The target is the IS66 family insertion sequence element accessory protein TnpB.

Target sequence: MILSSAIRAYVYAEAVDMRKSIDALGQIVAMSMGLNPLSGHVFVFIARRRDKAKLLVWDRHGFWVLYKRLERGRFADPARLAGNGIAMSELVAWLDGIDLSRVKRLPAVTASMVA

Starting antibody Fv, heavy and light chains each numbered sequentially: VH: EVQLVESGGGLVQPGRSLTLSCGASGFTFSDHFMHWVRQAPGKGLEWVSGITDLGLFTGYADSVKGRFIISRDNAKNSLYLHMRSLTAEDTALYYCAKAPDFPGPPYTAFDYWGQGTLVTVSS VL: QSVLTQPPSVSAAPGQKVAISCSGSTSNIGVNFVSWYQQFPGTAPKLLLYDNNKRPSGIPDRFSGSKSGTSATLGITGLQTGDEAVYFCSTLDSKLKARLFGGGTKLTVL

Predicted structure:
């Protein structure tokens, strides 16, 4: 089974007020993260208390915001996930409360012969 | 080959306005973030402004925020910088710079630069 | 003084090596890729390295880069007189929402 691994999740390093608009979140992506908000990648914004998260996604026609509030507990500290992007499977695990800093991953293999 | 050609610089009085242009060729202009970077005589480089590939988002250095407006016309392969309320501290050579099409984030580097257009703000 | 701090100048003899440092913070170098630019007098800057340590086509492998914590380093080996230039580091600052350049380092080859 081949999953679409071209889509990645990028976590913003600083806490964000959950009242920010789609345009304000897009501005953070473009100007504070240096990424294209229209890329189709997922951009993750986390409240100061780590009880809320917004995911900004462009789909050909517009922006979606997926907003999750935990009624108990907190998301694991995302600080180690900022900068380089993570796989969508890692994002799903983190949204389920898994601390990715404690997860051992299979080594990546780079194949130059694909081209 | 990638070419970026700035124009519109000149001598202006403080408080006046000026519009810089950058004509682009040799690449698909609408696929790239574009930037203005300036260099005061004998000084270092200062990022001024950036604009996303479709123009939906813009950013500005604090020193120019509220005074400068970046825009682009993808049909004309042109980038613009409208500068208002100019002061002597805006005197610089203004470069048009292109973000790369490398696999990494396109906003993180400036792979091609124009020759610059000089703006002198003086009485 | 620049947010990204570089030594104002460095010098070395032809054939030797030199390292040029760029010191920043957790909101810039710590979380973002670093690029390096070479500028000869009277010319536009030229991209020398991107993504911390990658060379564009046409840049010889005697130019190298590294990043550790909140600092980045440009290394040049086998120095040539044609390497005399000003070298700038650059990165995005996520807190300031701005692209930063270091103050520049003038390399003299004696």
């Amino acid at each position: 089974m081949i999953l679409s691994s071209a889509i990645r999740a990028y976590v913003y390093a600083e806490a964000v007020d959950m009242r920010k608009s789609i345009d304000a979140l897009g501005q953070i992506v473009a100007m504070s993260m240096g990424l294209n908000p229209l890329s189709g990648h997922v951009f993750v914004f986390i409240a100061r208390r780590r009880d809320k998260a917004k995911l900004l996604v462009w789909d050909r026609h517009g922006f979606w915001v997926l907003y999750k509030r935990l009624e108990r507990g907190r998301f694991a500290d995302p600080a180690r996930l900022a900068g380089n992007g993570i796989a969508m499977s890692e994002l799903v695990a983190w949204l389920d409360g898994i601390d990715l800093s404690r997860v051992k991953r299979l080594p990546a293999v780079t194949a130059s012969m694909v081209a | 080959e990638v070419q970026l050609v700035e124009s519109g610089g000149g001598l202006v009085q403080p408080g006046r306005s000026l519009t810089l242009s950058c004509g682009a060729s040799g690449f698909t202009f609408s696929d790239h973030f574009m930037h203005w970077v300036r260099q005061a005589p004998g000084k270092g480089l200062e990022w001024v402004s950036g604009i996303t590939d479709l123009g939906l988002f813009t950013g500005y250095a604090d020193s120019v925020k509220g005074r400068f407006i970046i825009s682009r016309d993808n049909a004309k392969n042109s980038l613009y910088l409208h500068m208002r309320s100019l002061t002597a501290e805006d005197t610089a050579l203004y470069y048009c710079a292109k973000a790369p099409d490398f696999p990494g984030p396109p906003y993180t580097a400036f792979d091609y630069w124009g020759q610059g257009t000089l703006v002198t703000v003086s009485s | 003084q620049s947010v990204l701090t570089q030594p104002p100048s460095v010098s070395a003899a032809p054939g030797q090596k030199v390292a040029i440092s760029c010191s920043g913070s957790t909101s810039n170098i710590g979380v973002n890729f670093v690029s390096w630019y070479q500028q000869f007098p009277g010319t536009a800057p030229k991209l020398l390295l991107y993504d911390n340590n990658k060379r564009p086509s046409g840049i010889p492998d005697r130019f190298s880069g590294s990043k550790s914590g909140t600092s980045a380093t440009l290394g040049i080996t086998g120095l040539q007189t044609g390497d005399e230039a000003v070298y700038f580091c650059s990165t995005l600052d996520s807190k300031l929402k701005a692209r930063l350049f270091g103050g520049g380092t003038k390399l003299t080859v004696l």

All structures and binding outcomes described here come from computation, and none has been measured.

The first mutant combines heavy L54K (CDR-H2) and Y107R (CDR-H3), and is predicted to boost binding. Y107 only grazes target G34, whereas arginine lies against loop residues G34 and L35, possibly helped by its flexibility. K54 gives up most of the leucine's contact with target L38. Both mutations enter the template, the best design so far and the reference for each new mutant.

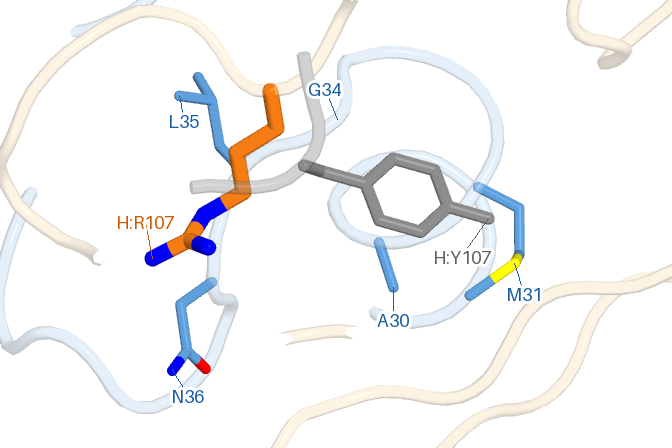
Heavy Y107R near target G34, L35 and N36, with the old side chain gray, the new one orange and target residues blue. Only one of the repeated predictions is pictured each time, with dashes for its possible hydrogen bonds; some don't hold up in repeat predictions, and the text doesn't count them.

With heavy P106R (CDR-H3) and light K97E (CDR-L3), predicted binding is improved. P106 has no consistent contact, while arginine hydrogen-bonds to the backbone of target M33 and G83 and rests against L35. Light K97 sits near target K20, so glutamate plausibly relieves a repulsion between like charges. Either mutation could account for the gain, and both are kept.

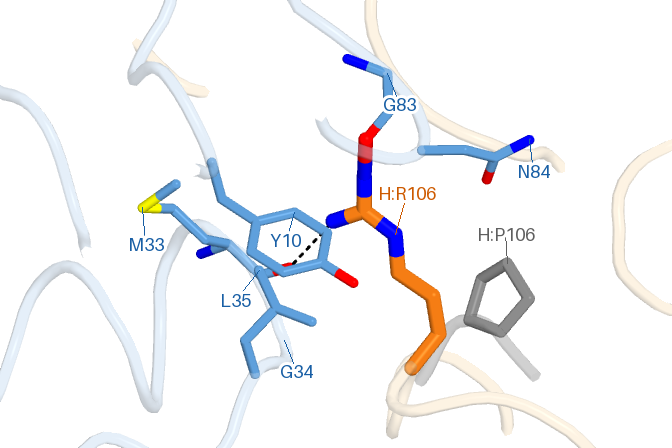
Heavy P106R with target M33, G34, L35, G83 and N84.

Heavy L56H, in CDR-H2, leaves predicted binding essentially unchanged. Leucine touches target L38 and F63, and the more polar histidine retains only L38, suggesting that the F63 contact matters little at this position. The template keeps leucine.

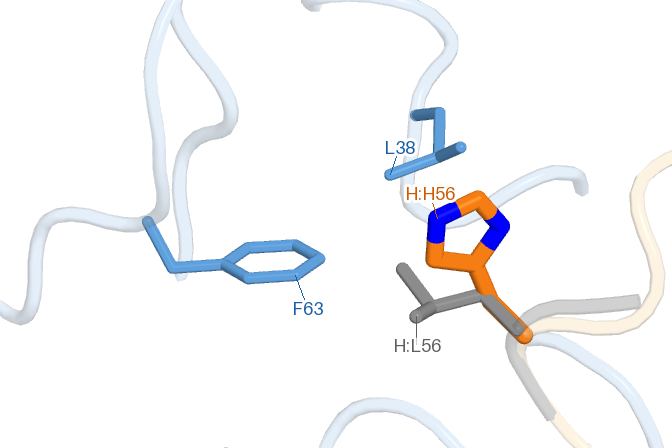
Heavy L56H beside target L38 and F63.

For heavy D53S (CDR-H2) with light L92W (CDR-L3), the predicted effect is strongly negative. The shorter serine loses the aspartate's hydrogen bond to target N36. Tryptophan trades the leucine's contact with target M33 for M31 and S32, while light S94 loses its hold on target Y12. The bulky ring may displace CDR-L3, and the pair is discarded.

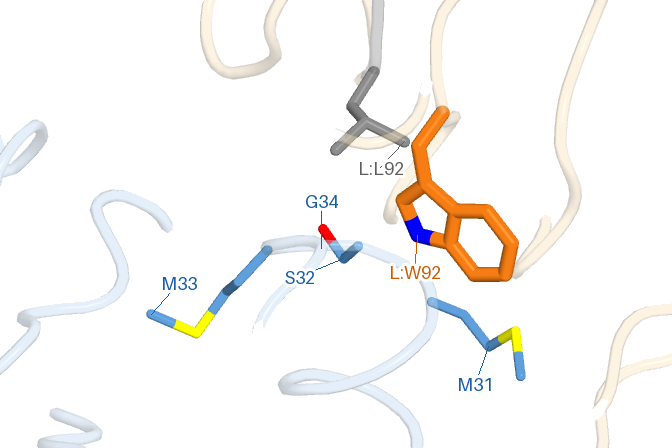
Light L92W with target M31, S32, M33 and G34.

Heavy A99V and T108I, both in CDR-H3, have a positive predicted effect and join the template. The contacts do not explain this. Position 99 has no regular target partner before or after, I108 only brushes target M33 and G34 where threonine lay against G34, and heavy D53 loses its hydrogen bond to target N36.

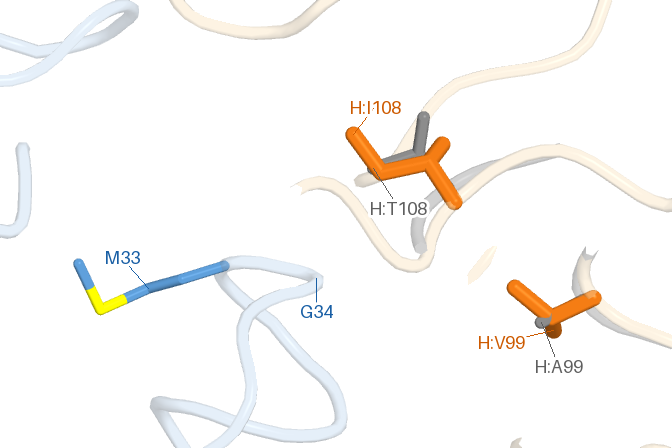
Heavy T108I and A99V near target M33 and G34.

Heavy T58I (CDR-H2) together with I108M is predicted to diminish binding sharply. I58 forms a backbone hydrogen bond to target Q27, which threonine only skims, and M108 settles against target G34, but heavy F33 in CDR-H1 loses target A30. The contacts offer no clear cause for so large a drop, and neither mutation is retained.

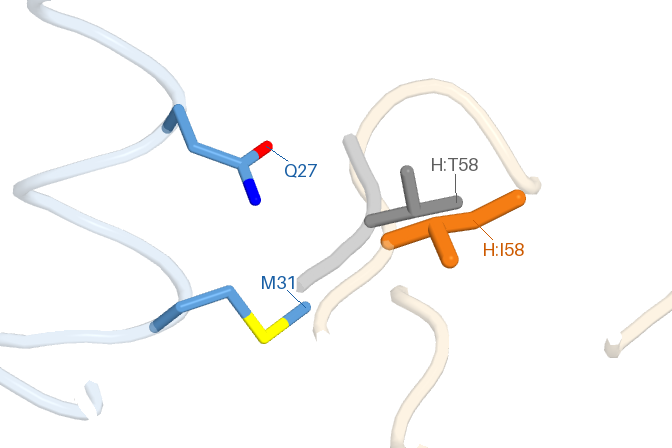
Heavy T58I beside target Q27 and M31.

Predicted binding is improved by heavy P100G alone. Neither residue makes lasting contact with the target, and heavy F33 even loses target L35. The benefit is presumably indirect, since replacing rigid proline with glycine may let CDR-H3 adopt a more suitable shape. G100 is carried forward.

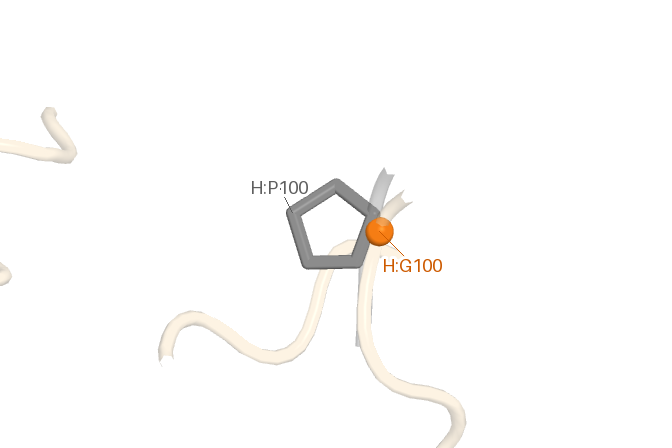
Heavy P100G, with no target residue close enough to be drawn.

The CDR-H2 pair heavy T52Y and F57L greatly reduces predicted binding. F57 spans the target helix at D23, G26 and Q27 and also reaches P37 and F63, whereas leucine covers only the helix. Y52, much larger than the marginally engaged threonine, meets target P37 and L38, and heavy L56 loses L38. Crowding and loss of the phenyl ring may both contribute. The template stands.

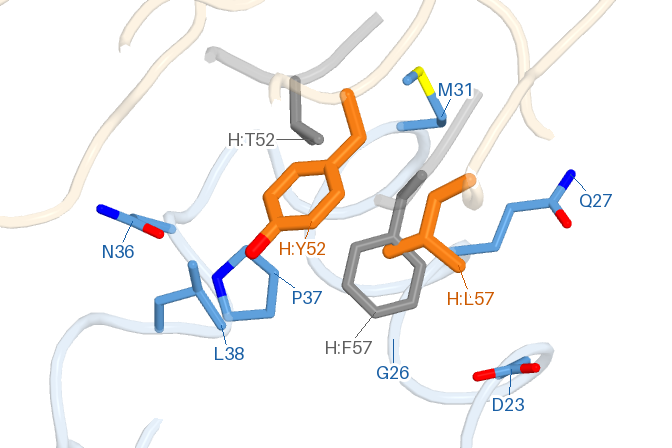
Heavy F57L and T52Y with target D23, G26, Q27, P37 and L38.

Combining heavy F57M with light S94Y (CDR-L3) also has a strongly negative predicted effect. Methionine keeps most partners of F57 but misses target P37. Y94 preserves the serine's backbone hydrogen bond to target Y12 and adds a hydrogen bond to E14, yet in CDR-L1, light V31 loses target A13 and A82 and light F33 loses G83. The tyrosine may gain at its neighbours' expense, and the mutant is dropped.

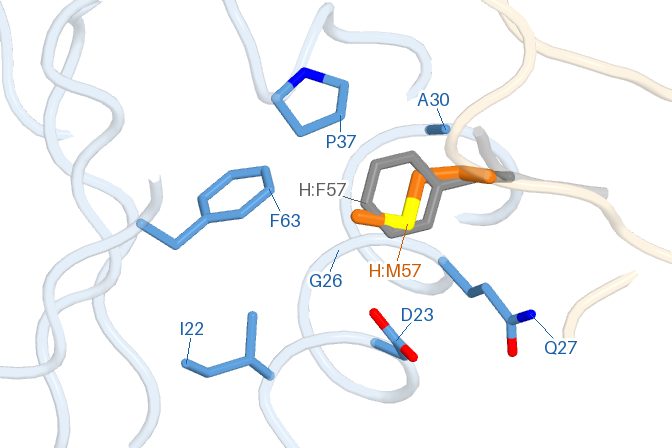
Heavy F57M among target D23, G26, Q27, P37 and F63.

With heavy G50Y (CDR-H2) and light S94V, predicted binding is much reduced. Tyrosine presses against target A30 and M31, where glycine only approaches M31, and valine stays beside target Y12 and E14 without the backbone hydrogen bond. Heavy R106 also loses its hydrogen bond to target N84, its partner in the current template. Added bulk may shift the whole pose, and neither mutation is adopted.

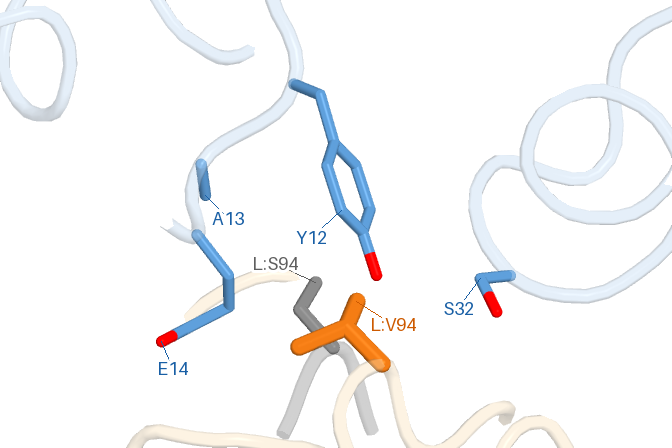
Light S94V with target Y12, A13, E14 and S32.

Heavy L56K and F57S are predicted to diminish binding. Lysine abandons the leucine's hydrophobic contact with target L38, and serine makes only glancing contacts in the space the phenyl ring fills. Small or charged side chains seem a poor match for this largely nonpolar patch, so L56 and F57 remain.

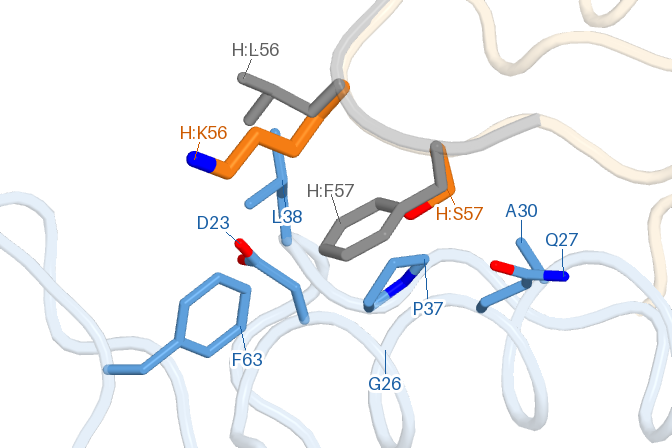
Heavy F57S and L56K near target G26, Q27, P37, L38 and F63.

The predicted effect of heavy F57Y with light S94R is negative. Tyrosine keeps the helix contacts and target P37 but exchanges F63 for A30. Arginine loses the backbone hydrogen bond to target Y12 and engages E14 only loosely despite their opposite charges, while light V31 slips off target A13 and A82. Both mutations are set aside.

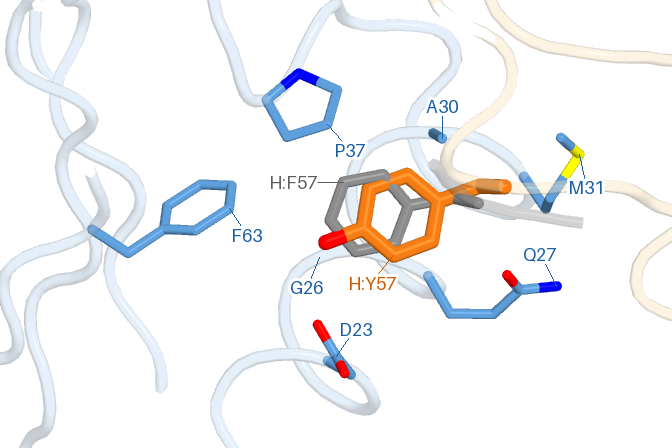
Heavy F57Y with target D23, G26, Q27, A30, P37 and F63.

Predicted binding falls steeply with heavy D53Y and R106K. Tyrosine leans on target N36, with which the aspartate has little contact, and heavy F33 loses that residue. Lysine reaches target L35 and the backbone of M33 but lacks the arginine's hydrogen bond to N84. Positive charge alone may not replace the guanidinium group, although Y53 could equally be responsible. The template is unaltered.

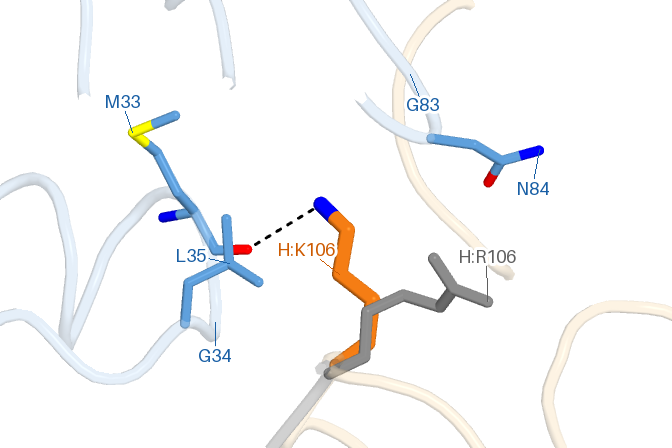
Heavy R106K with target M33, L35, G83 and N84.

Pairing heavy F57L with light E97L reduces predicted binding. This time L57 holds target D23, G26 and P37 but loses Q27 and F63, again covering less than phenylalanine. Light L97 contacts target I28 more firmly than glutamate does, but the pair remains a net loss and is not kept.

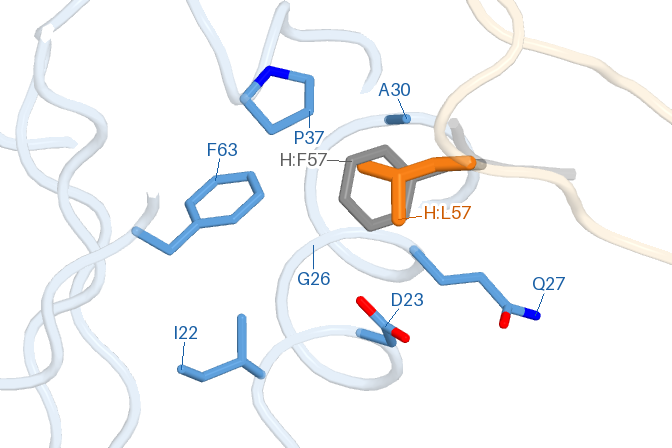
Heavy F57L among target D23, G26, Q27, P37 and F63.

Heavy T58I with light S94I has a negative predicted effect. I58 again bonds to target Q27 through its backbone, and I94 preserves the serine's contacts while adding target A13. However, heavy F33 loses target A30, as in the earlier T58I mutant, and light V31 loses A82. The larger side chains may disturb neighbouring loops, and both are left out.

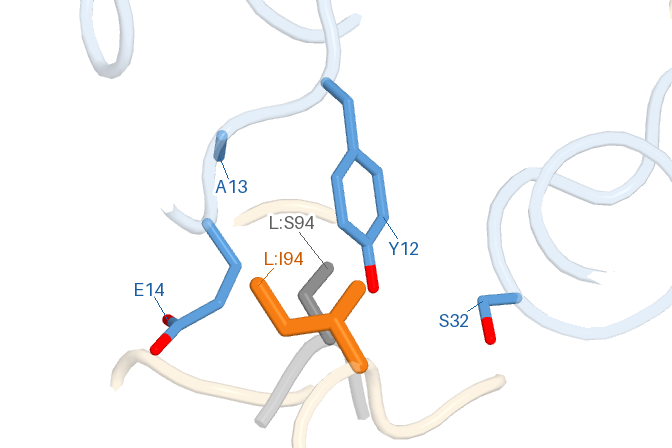
Light S94I beside target Y12, A13 and E14.

For heavy I108T with light V31Y, predicted binding is about the same. Threonine meets target G34 as isoleucine does, and tyrosine keeps target A13 while swapping A82 for A79. Both positions appear tolerant, unless opposing effects cancel. The template retains I108 and V31.

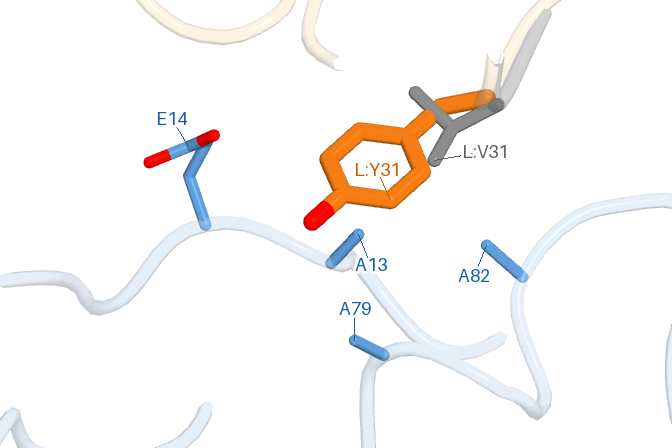
Light V31Y with target A13, E14, A79 and A82.

Heavy F33Y and G50P are predicted to diminish binding markedly. Y33 hydrogen-bonds to the backbone of target L35 but surrenders the phenylalanine's contacts with A30 and N36. Proline comes closer to target M31 than glycine does, yet it constrains the backbone and removes an amide hydrogen, which could distort the base of CDR-H2. This pair is also discarded.

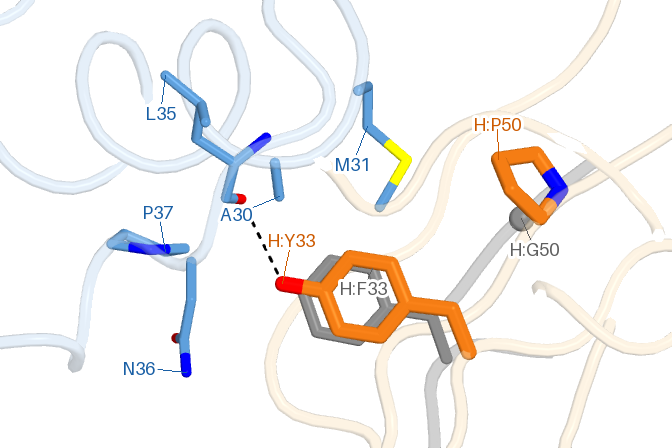
Heavy F33Y and G50P near target A30, M31, L35 and N36.

The best design is the template established by heavy P100G, which also carries heavy L54K, A99V, P106R, Y107R and T108I and light K97E. Its predicted binding is far better than that of the starting antibody, and its interface is modelled with confidence.

Final sequence: VH: EVQLVESGGGLVQPGRSLTLSCGASGFTFSDHFMHWVRQAPGKGLEWVSGITDKGLFTGYADSVKGRFIISRDNAKNSLYLHMRSLTAEDTALYYCAKVGDFPGPRRIAFDYWGQGTLVTVSS VL: QSVLTQPPSVSAAPGQKVAISCSGSTSNIGVNFVSWYQQFPGTAPKLLLYDNNKRPSGIPDRFSGSKSGTSATLGITGLQTGDEAVYFCSTLDSKLEARLFGGGTKLTVL

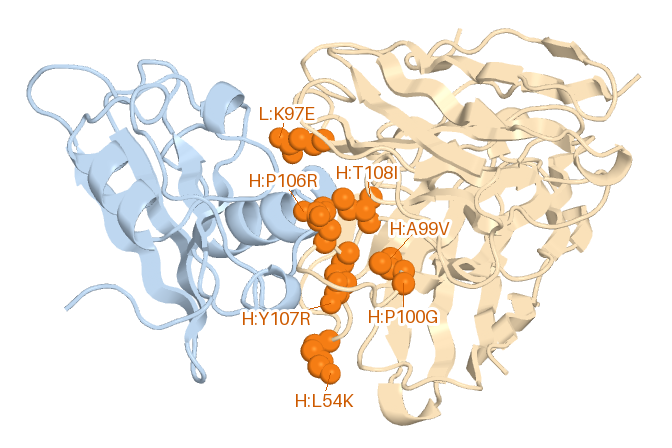
The final complex, with the target pale blue, the binder pale orange and side chains that differ from the start as orange spheres.

The predictions favor a binder that covers the target helix around D23 to M33 and the loop that follows it, although most mutations come in pairs, so individual preferences are inferred. Phenylalanine is favored at heavy 57, where it bridges the helix, P37 and F63; every mutant replacing it fares worse. Heavy F33 covers target A30 and N36, while heavy 56 accepts leucine or histidine against target L38. In CDR-H3, the favored arrangement has proline at 105 against target Y10 and L35, arginine at 106 bonding to N84, arginine at 107 pairing backbones with G34, and glycine at 100 away from the target.

On the light chain, the predictions favor leucine at 92 against target S32 and M33, a small serine at 94 with its backbone bonded to Y12, and glutamate over lysine at 97 near target K20. Light V31, F33 and K95 complete the edge at target A13, A82, G83 and E14. They disfavor mutants that enlarge heavy 50, 52, 53 or 58 or light 92 or 94, where new local contacts repeatedly come with losses elsewhere in the interface.